# Designing a nanobody against CsoR

The target is the copper-sensing transcriptional repressor CsoR from *Ruegeria profundi*.

Target sequence: MTLDTRNSHPQISARLKRANGHLAKVIQMLDDQAPPADIAQQLFAVEKAIAIAKRVLIYDHIEHCLSPDGQSDSPDIESLKTITKYL

Starting nanobody, numbered sequentially: QVQLVESGGGLVQPGGSLRLSCAASGSRRRLNDVGWYRQAPGEQRESVASMDDDGITWYADSVKGRFTISRDNAKNTVALQMNSLKPEDTAVYYCHADVYTDITLDEYWGQGTQVTVSS

Structure prediction before any mutation:
């Protein structure tokens, strides 16, 4: 049940905060009636930034669960199956 | 491993221009997203400009129209052209890059270069 995000949490949070600021700009472009192609381009960039943050989160969890260092002594296969659905 | 080294900072008068450069060395792995951040004394580090691997750029409102980010993927270099500089642009500027691994990306930061805009 307990997720250990201590090692990667600040990086993932920073990535999401950057993406959030960029998304706010896209919303402003909509409010300003910017050309739809410009909006779509910027929104695509935001989507990719969020996907990267998600990948970092999931991969770090997988590495943590499989680490021989003992942070997770028994790999929880069901936890790994669950989180990998979202890749 | 990968090292990011900035250059091009210095002292410049208001209205002047500087071009910052950032070179990635140590690995031939490709850069993904790249960007420039800055931190003024007593302030938090803030994003100034970024470019993703498709070349899509983003700029902070405070620099839009004055700064231009560019990159050369063959040389693994990133640049920031800064025009019409203002005293408020005074800060340490840091290069940032994501570098591909086999499965995901690793994040790297440069040590920073000082930009001072003052009469």

Every structure and binding outcome described here is computed, not measured.

## Design 1

T104→R, in the nanobody's CDR3, is predicted to be neutral. Threonine rests against target Y59, whereas arginine only grazes Y59 and E63, forming no salt bridge. Binder Y100 gains contact with target I52, but the starting sequence remains the current lead.

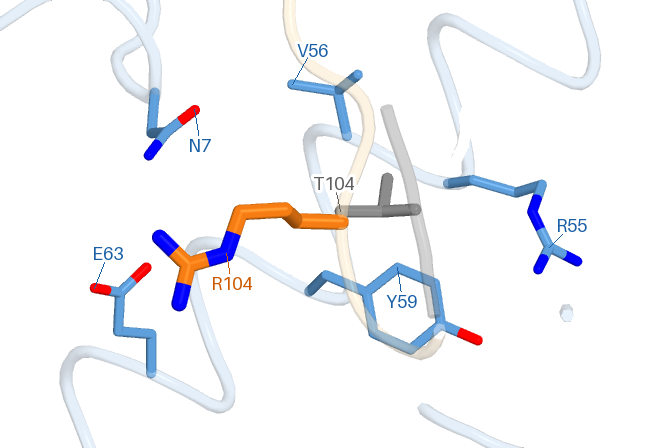
T104→R near target Y59 and E63, with the old side chain gray, the new one orange and target residues blue. Here and below, any dashes link polar atoms that lie close in one sampled model; the text follows the consensus of the predictions, so the two can differ.

## Design 2

W58→N/D98→Q/T104→D is predicted to diminish binding. In the current lead, W58 (CDR2) lies against target H22, D98 (CDR3) pairs with target R15, and T104 meets target Y59. The variant gives up an aromatic ring and that charge pair, but cannot be placed reliably, leaving the cause unresolved.

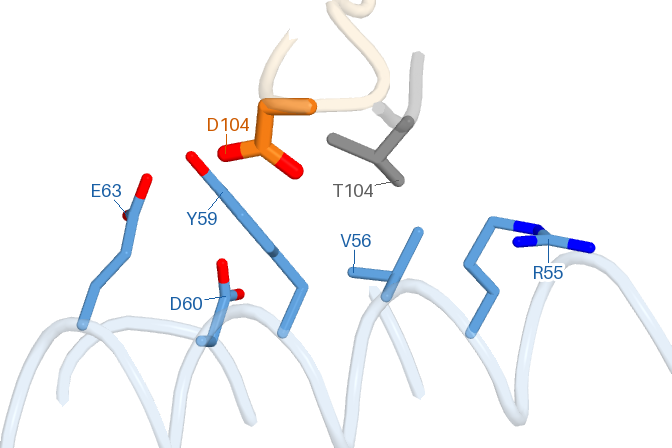
T104→D overlaid on the lead's pose, near target Y59, D60 and E63.

## Design 3

I56→L, in CDR2, is predicted to be deleterious. Isoleucine nestles against target Q41, F44 and A45, and with leucine the model finds no dependable binding position. Since the two are isomers, this patch probably selects for shape as well as hydrophobicity.

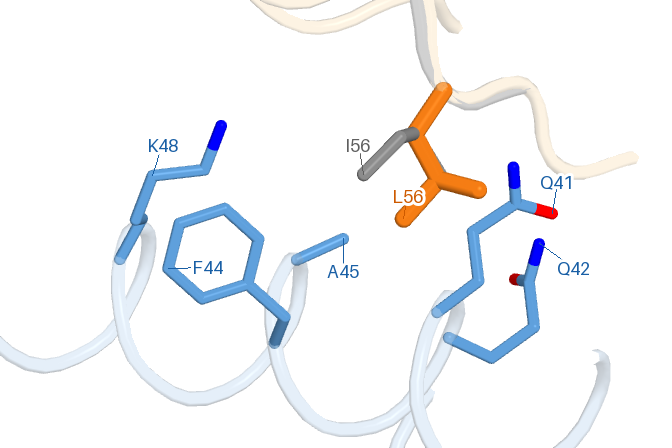
I56→L overlaid on the lead's pose, beside target Q41, F44 and A45.

## Design 4

D54→L/I103→V/E107→D is inferior by the score. It removes the salt bridge from D54 (CDR2) to target K48 and shortens two CDR3 residues: I103, which meets target Y59, and E107, which reaches target Q11 and R18. The resulting complex is too uncertain to show which change matters.

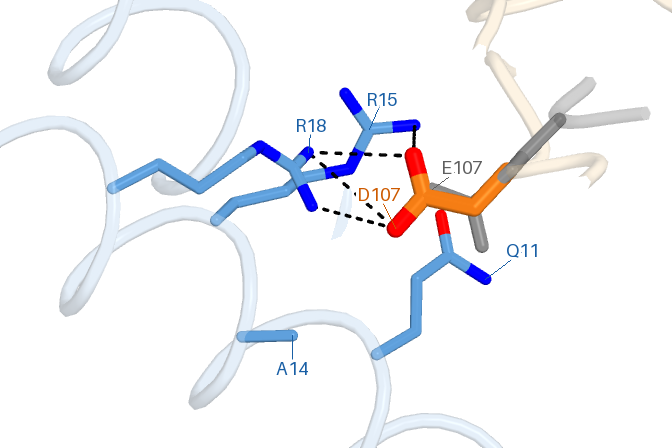
E107→D with target Q11, R15 and R18.

## Design 5

N32→F/D54→S/T104→I is predicted to weaken binding. N32 (CDR1) only brushes target I52, D54 pairs with target K48, and T104 leans on target Y59. Losing the acid may hurt, but with no trustworthy placement its effect cannot be separated from the added hydrophobic bulk.

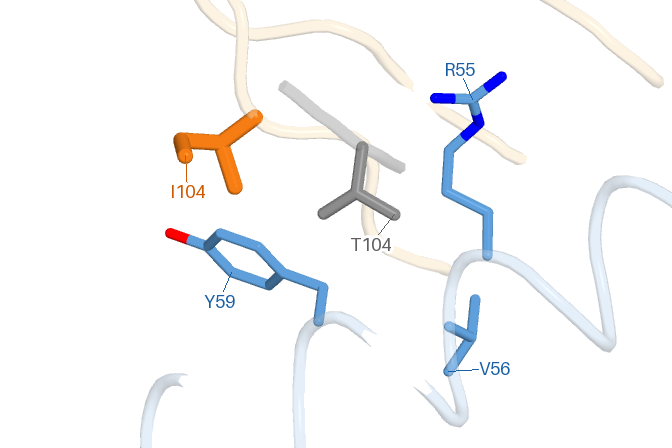
T104→I overlaid on the lead's pose, near target R55, V56 and Y59.

## Design 6

The prediction for D33→G/I56→L/L105→T is deleterious. In the current lead, D33 (CDR1) skims target I52 and L105 (CDR3) sits against it. The variant's own contacts are uncertain. I56→L is unfavorable alone and could explain the result, so little is learned about the other two changes.

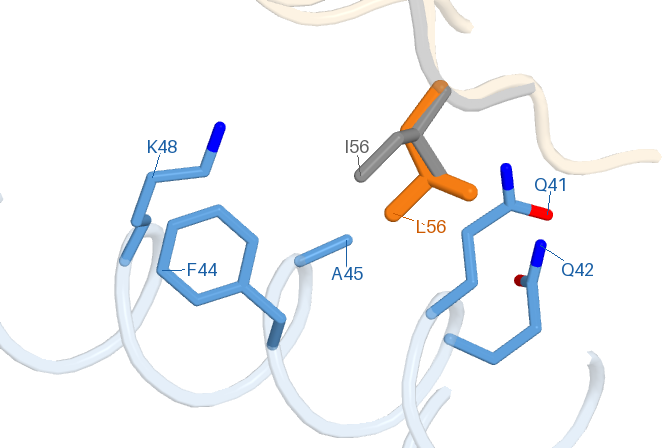
I56→L superimposed on the lead's pose, by target Q41, F44 and A45.

## Design 7

By the score, N32→R/D54→E/I103→V is inferior. The original residues meet target I52 (faintly), K48 and Y59, respectively. Glutamate preserves the charge at binder position 54, yet the variant has no well-defined binding position. Its extra length, the new arginine or the smaller valine could each be responsible.

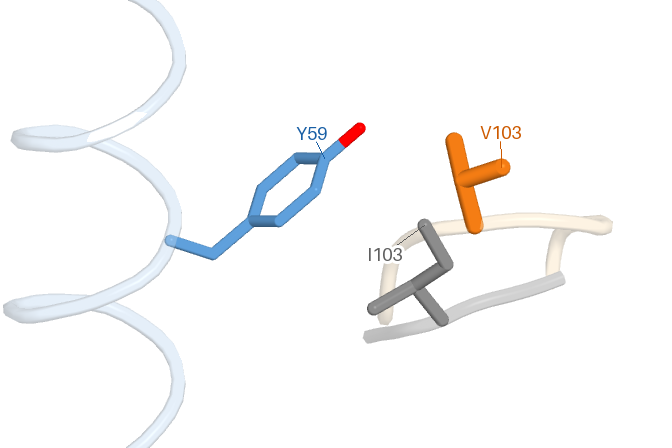
I103→V overlaid on the lead's pose, next to target Y59.

## Design 8

L105→I is predicted to boost binding. Leucine contacts target I52, while isoleucine also reaches R55 and V56, and binder Y100 settles against I52. Branching closer to the backbone seems to fit this largely nonpolar stretch of helix better. This design becomes the current lead.

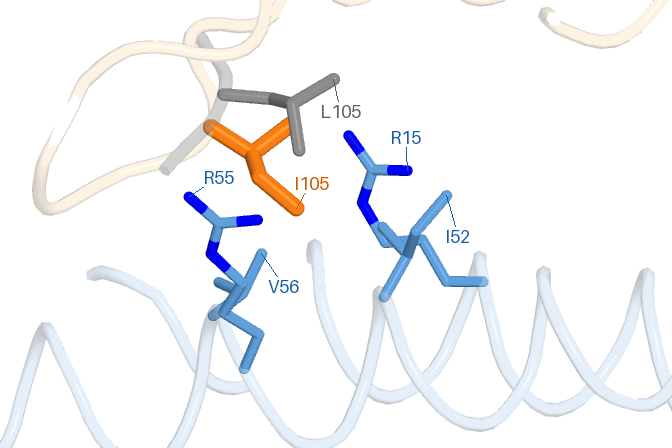
L105→I among target I52, R55 and V56.

## Design 9

W58→F is superior by the score. Tryptophan lies against target H22, and the smaller ring adds K25 and Q42. Elsewhere, binder D33 and D98 gain salt bridges to target R15 and R18, respectively, and binder Y100 meets R15, while framework Y37 loses its hold on R18. The compact ring may let the whole nanobody seat differently. The change joins I105 in the current lead.

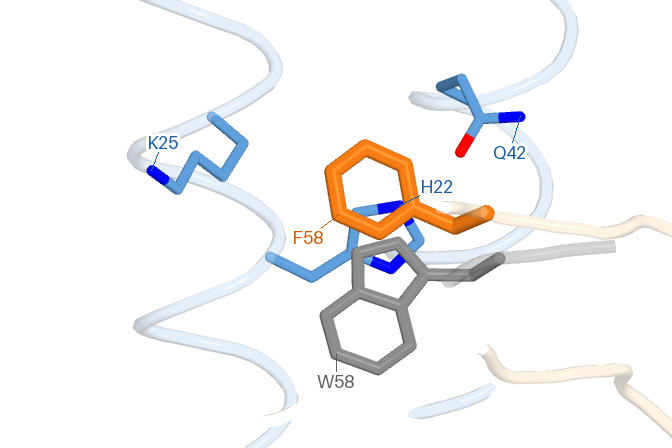
W58→F with target H22, K25 and Q42.

## Design 10

On this background, T104→R is predicted to leave binding about the same. Both side chains make only glancing contact with target V56, which suggests the position contributes little. The change is not kept.

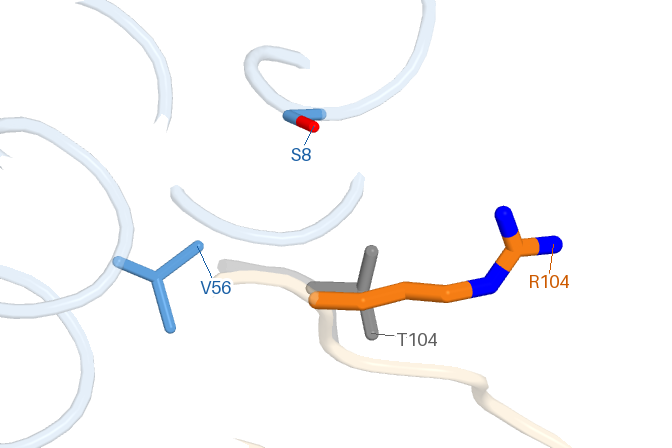
T104→R near target S8 and V56.

## Design 11

E107→R is predicted to diminish binding sharply. Glutamate forms a salt bridge with target R18. Arginine lies along target Q11 and A14 but brings a positive charge close to R18. Trading attraction for repulsion probably accounts for the large drop.

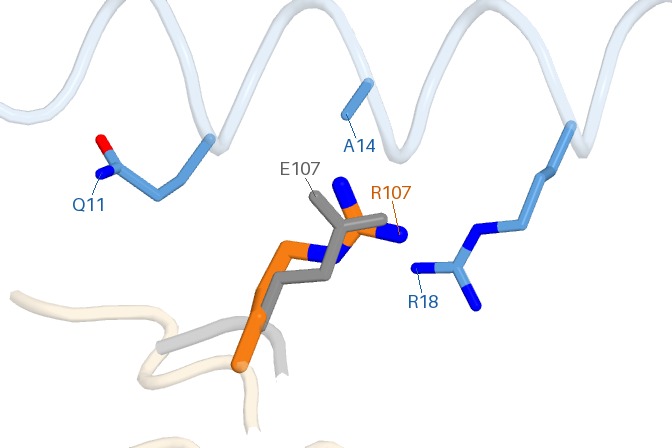
E107→R beside target Q11, A14 and R18.

## Design 12

T101→R, in CDR3, comes out neutral in the prediction. A backbone hydrogen bond to target R55 gives way to a faint contact. Binder Y37 regains target R18 and I105 meets R55, while the links that D33, D98 and Y100 gained in design 9 disappear. These shifts may cancel, and the current lead stands.

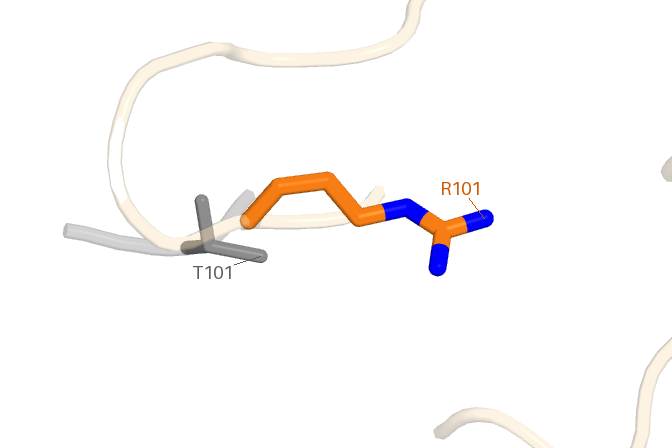
T101→R with the earlier binder overlaid on the new pose and no target residue close enough to draw.

## Design 13

D52→N/I103→S/T104→R is predicted to be beneficial. In CDR2, N52 gives up aspartate's salt bridge to target K48 and merely grazes target A45, while binder D54 lies closer against K48. S103 keeps isoleucine's contact with target Y59 and adds a hydrogen bond to target E63. Position 104 still only brushes target V56.

The serine hydroxyl is a plausible source of the gain, since T104→R alone is neutral, but neither I103→S nor D52→N is tested separately. All three changes enter the current lead.

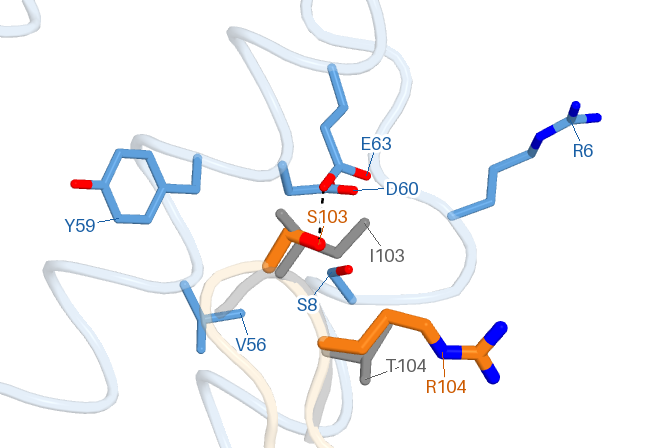
I103→S and T104→R near target V56, Y59 and E63.

## Design 14

D102→R, in CDR3, makes little predicted difference. Arginine retains aspartate's contact with target Y59 and adds a salt bridge to target E63. The contacts do not explain why this brings no gain, and D102 stays.

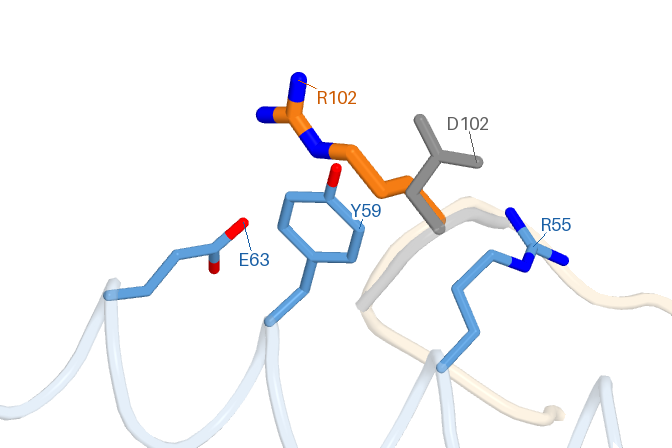
D102→R with target R55, Y59 and E63.

## Design 15

Y100→V, also in CDR3, is predicted to be neutral. Tyrosine spans target R15 and I52, whereas valine reaches only I52, and binder D53 picks up a salt bridge to target K48. The ring appears dispensable, perhaps because that bridge compensates. The current lead keeps Y100.

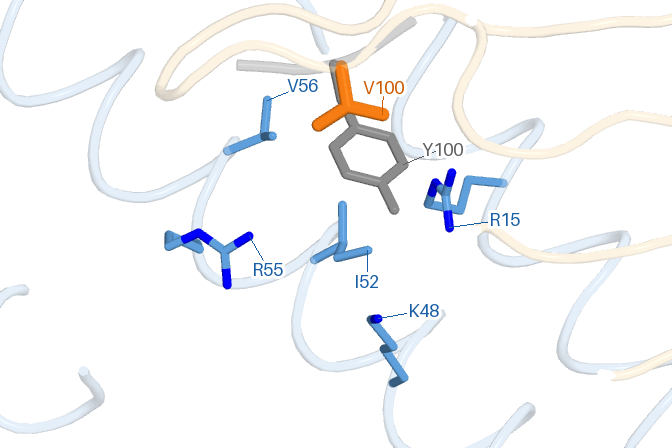
Y100→V near target R15, K48 and I52.

## Design 16

H96→E, at the base of CDR3, is predicted to diminish binding. Histidine rests against target R18. Glutamate forms a salt bridge with it instead, and binder I105 loses contact with target I12. Binder D98 and E107 already pair with R18, so another acid may crowd them without making up for the lost packing.

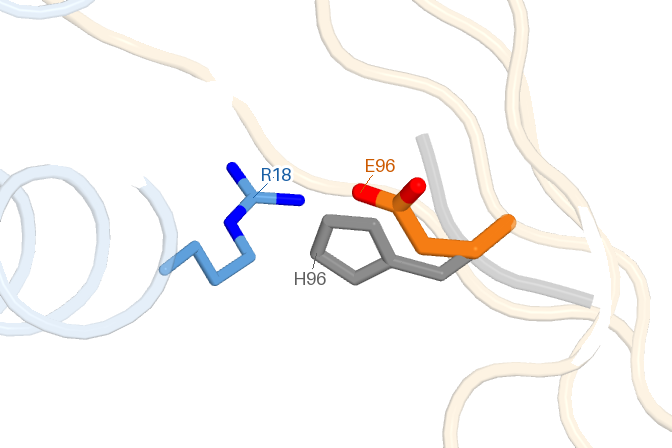
H96→E beside target R18.

## Design 17

I56→E/H96→Q/Y100→D is far inferior by the score. It puts charged or polar groups where the current lead fits against target Q41, F44 and A45 (I56), R18 (H96), and R15 and I52 (Y100). No credible placement emerges. An acid facing F44 is probably costly, but the changes cannot be judged individually.

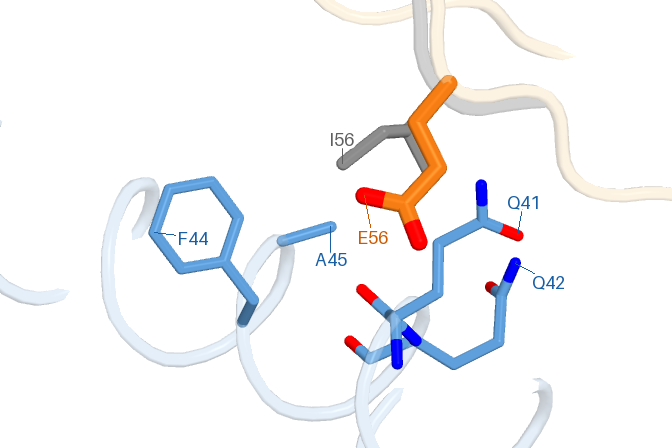
I56→E overlaid on the lead's pose, by target Q41, F44 and A45.

## What the target wants from a binder

Design 13 is the best overall, carrying D52→N/W58→F/I103→S/T104→R/L105→I. It is predicted to bind far better than the starting nanobody, with moderate confidence in the modelled interface.

Final sequence: QVQLVESGGGLVQPGGSLRLSCAASGSRRRLNDVGWYRQAPGEQRESVASMNDDGITFYADSVKGRFTISRDNAKNTVALQMNSLKPEDTAVYYCHADVYTDSRIDEYWGQGTQVTVSS

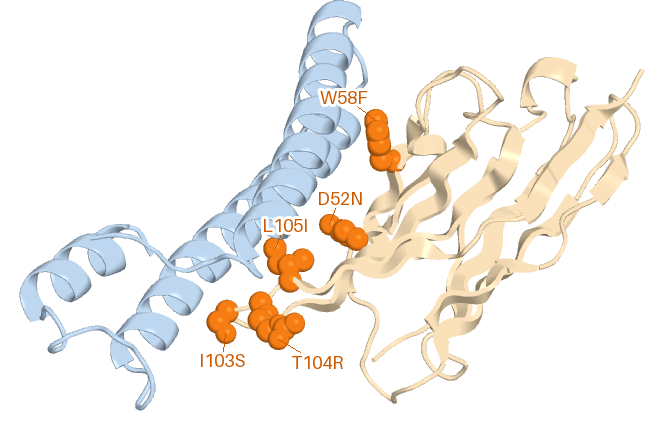
The whole final complex, with the target pale blue, the binder pale orange and the changed side chains as orange spheres.

The predictions favor acids facing the basic residues on the target's helices. Binder D33 and D98 pair with R15, D98 and E107 with R18, D54 with K48, and framework D61 with K25. Of these, only E107 is changed on its own, and reversing its charge carries a heavy predicted cost.

Between those charges, the predictions favor closely fitting nonpolar side chains. Isoleucine is preferred to leucine both at binder position 56, against target Q41, F44 and A45, and at 105, which ends up against target Q11, I12, R15 and V56. Phenylalanine is preferred to tryptophan at 58, against target H22 and K25, while the backbone of binder T57 hydrogen-bonds to target Q42.

A small hydrogen-bond donor at binder position 103 appears to suit target Y59 and E63, though that evidence comes from a combined change. Binder positions 100, 101, 102 and 104 each tolerate a substitution with no predicted gain.

The predictions argue against leucine at 56, a positive charge at 107, and an acid in place of H96. An extra salt bridge is not enough to justify a change, as those formed at 96 and 102 bring no predicted benefit.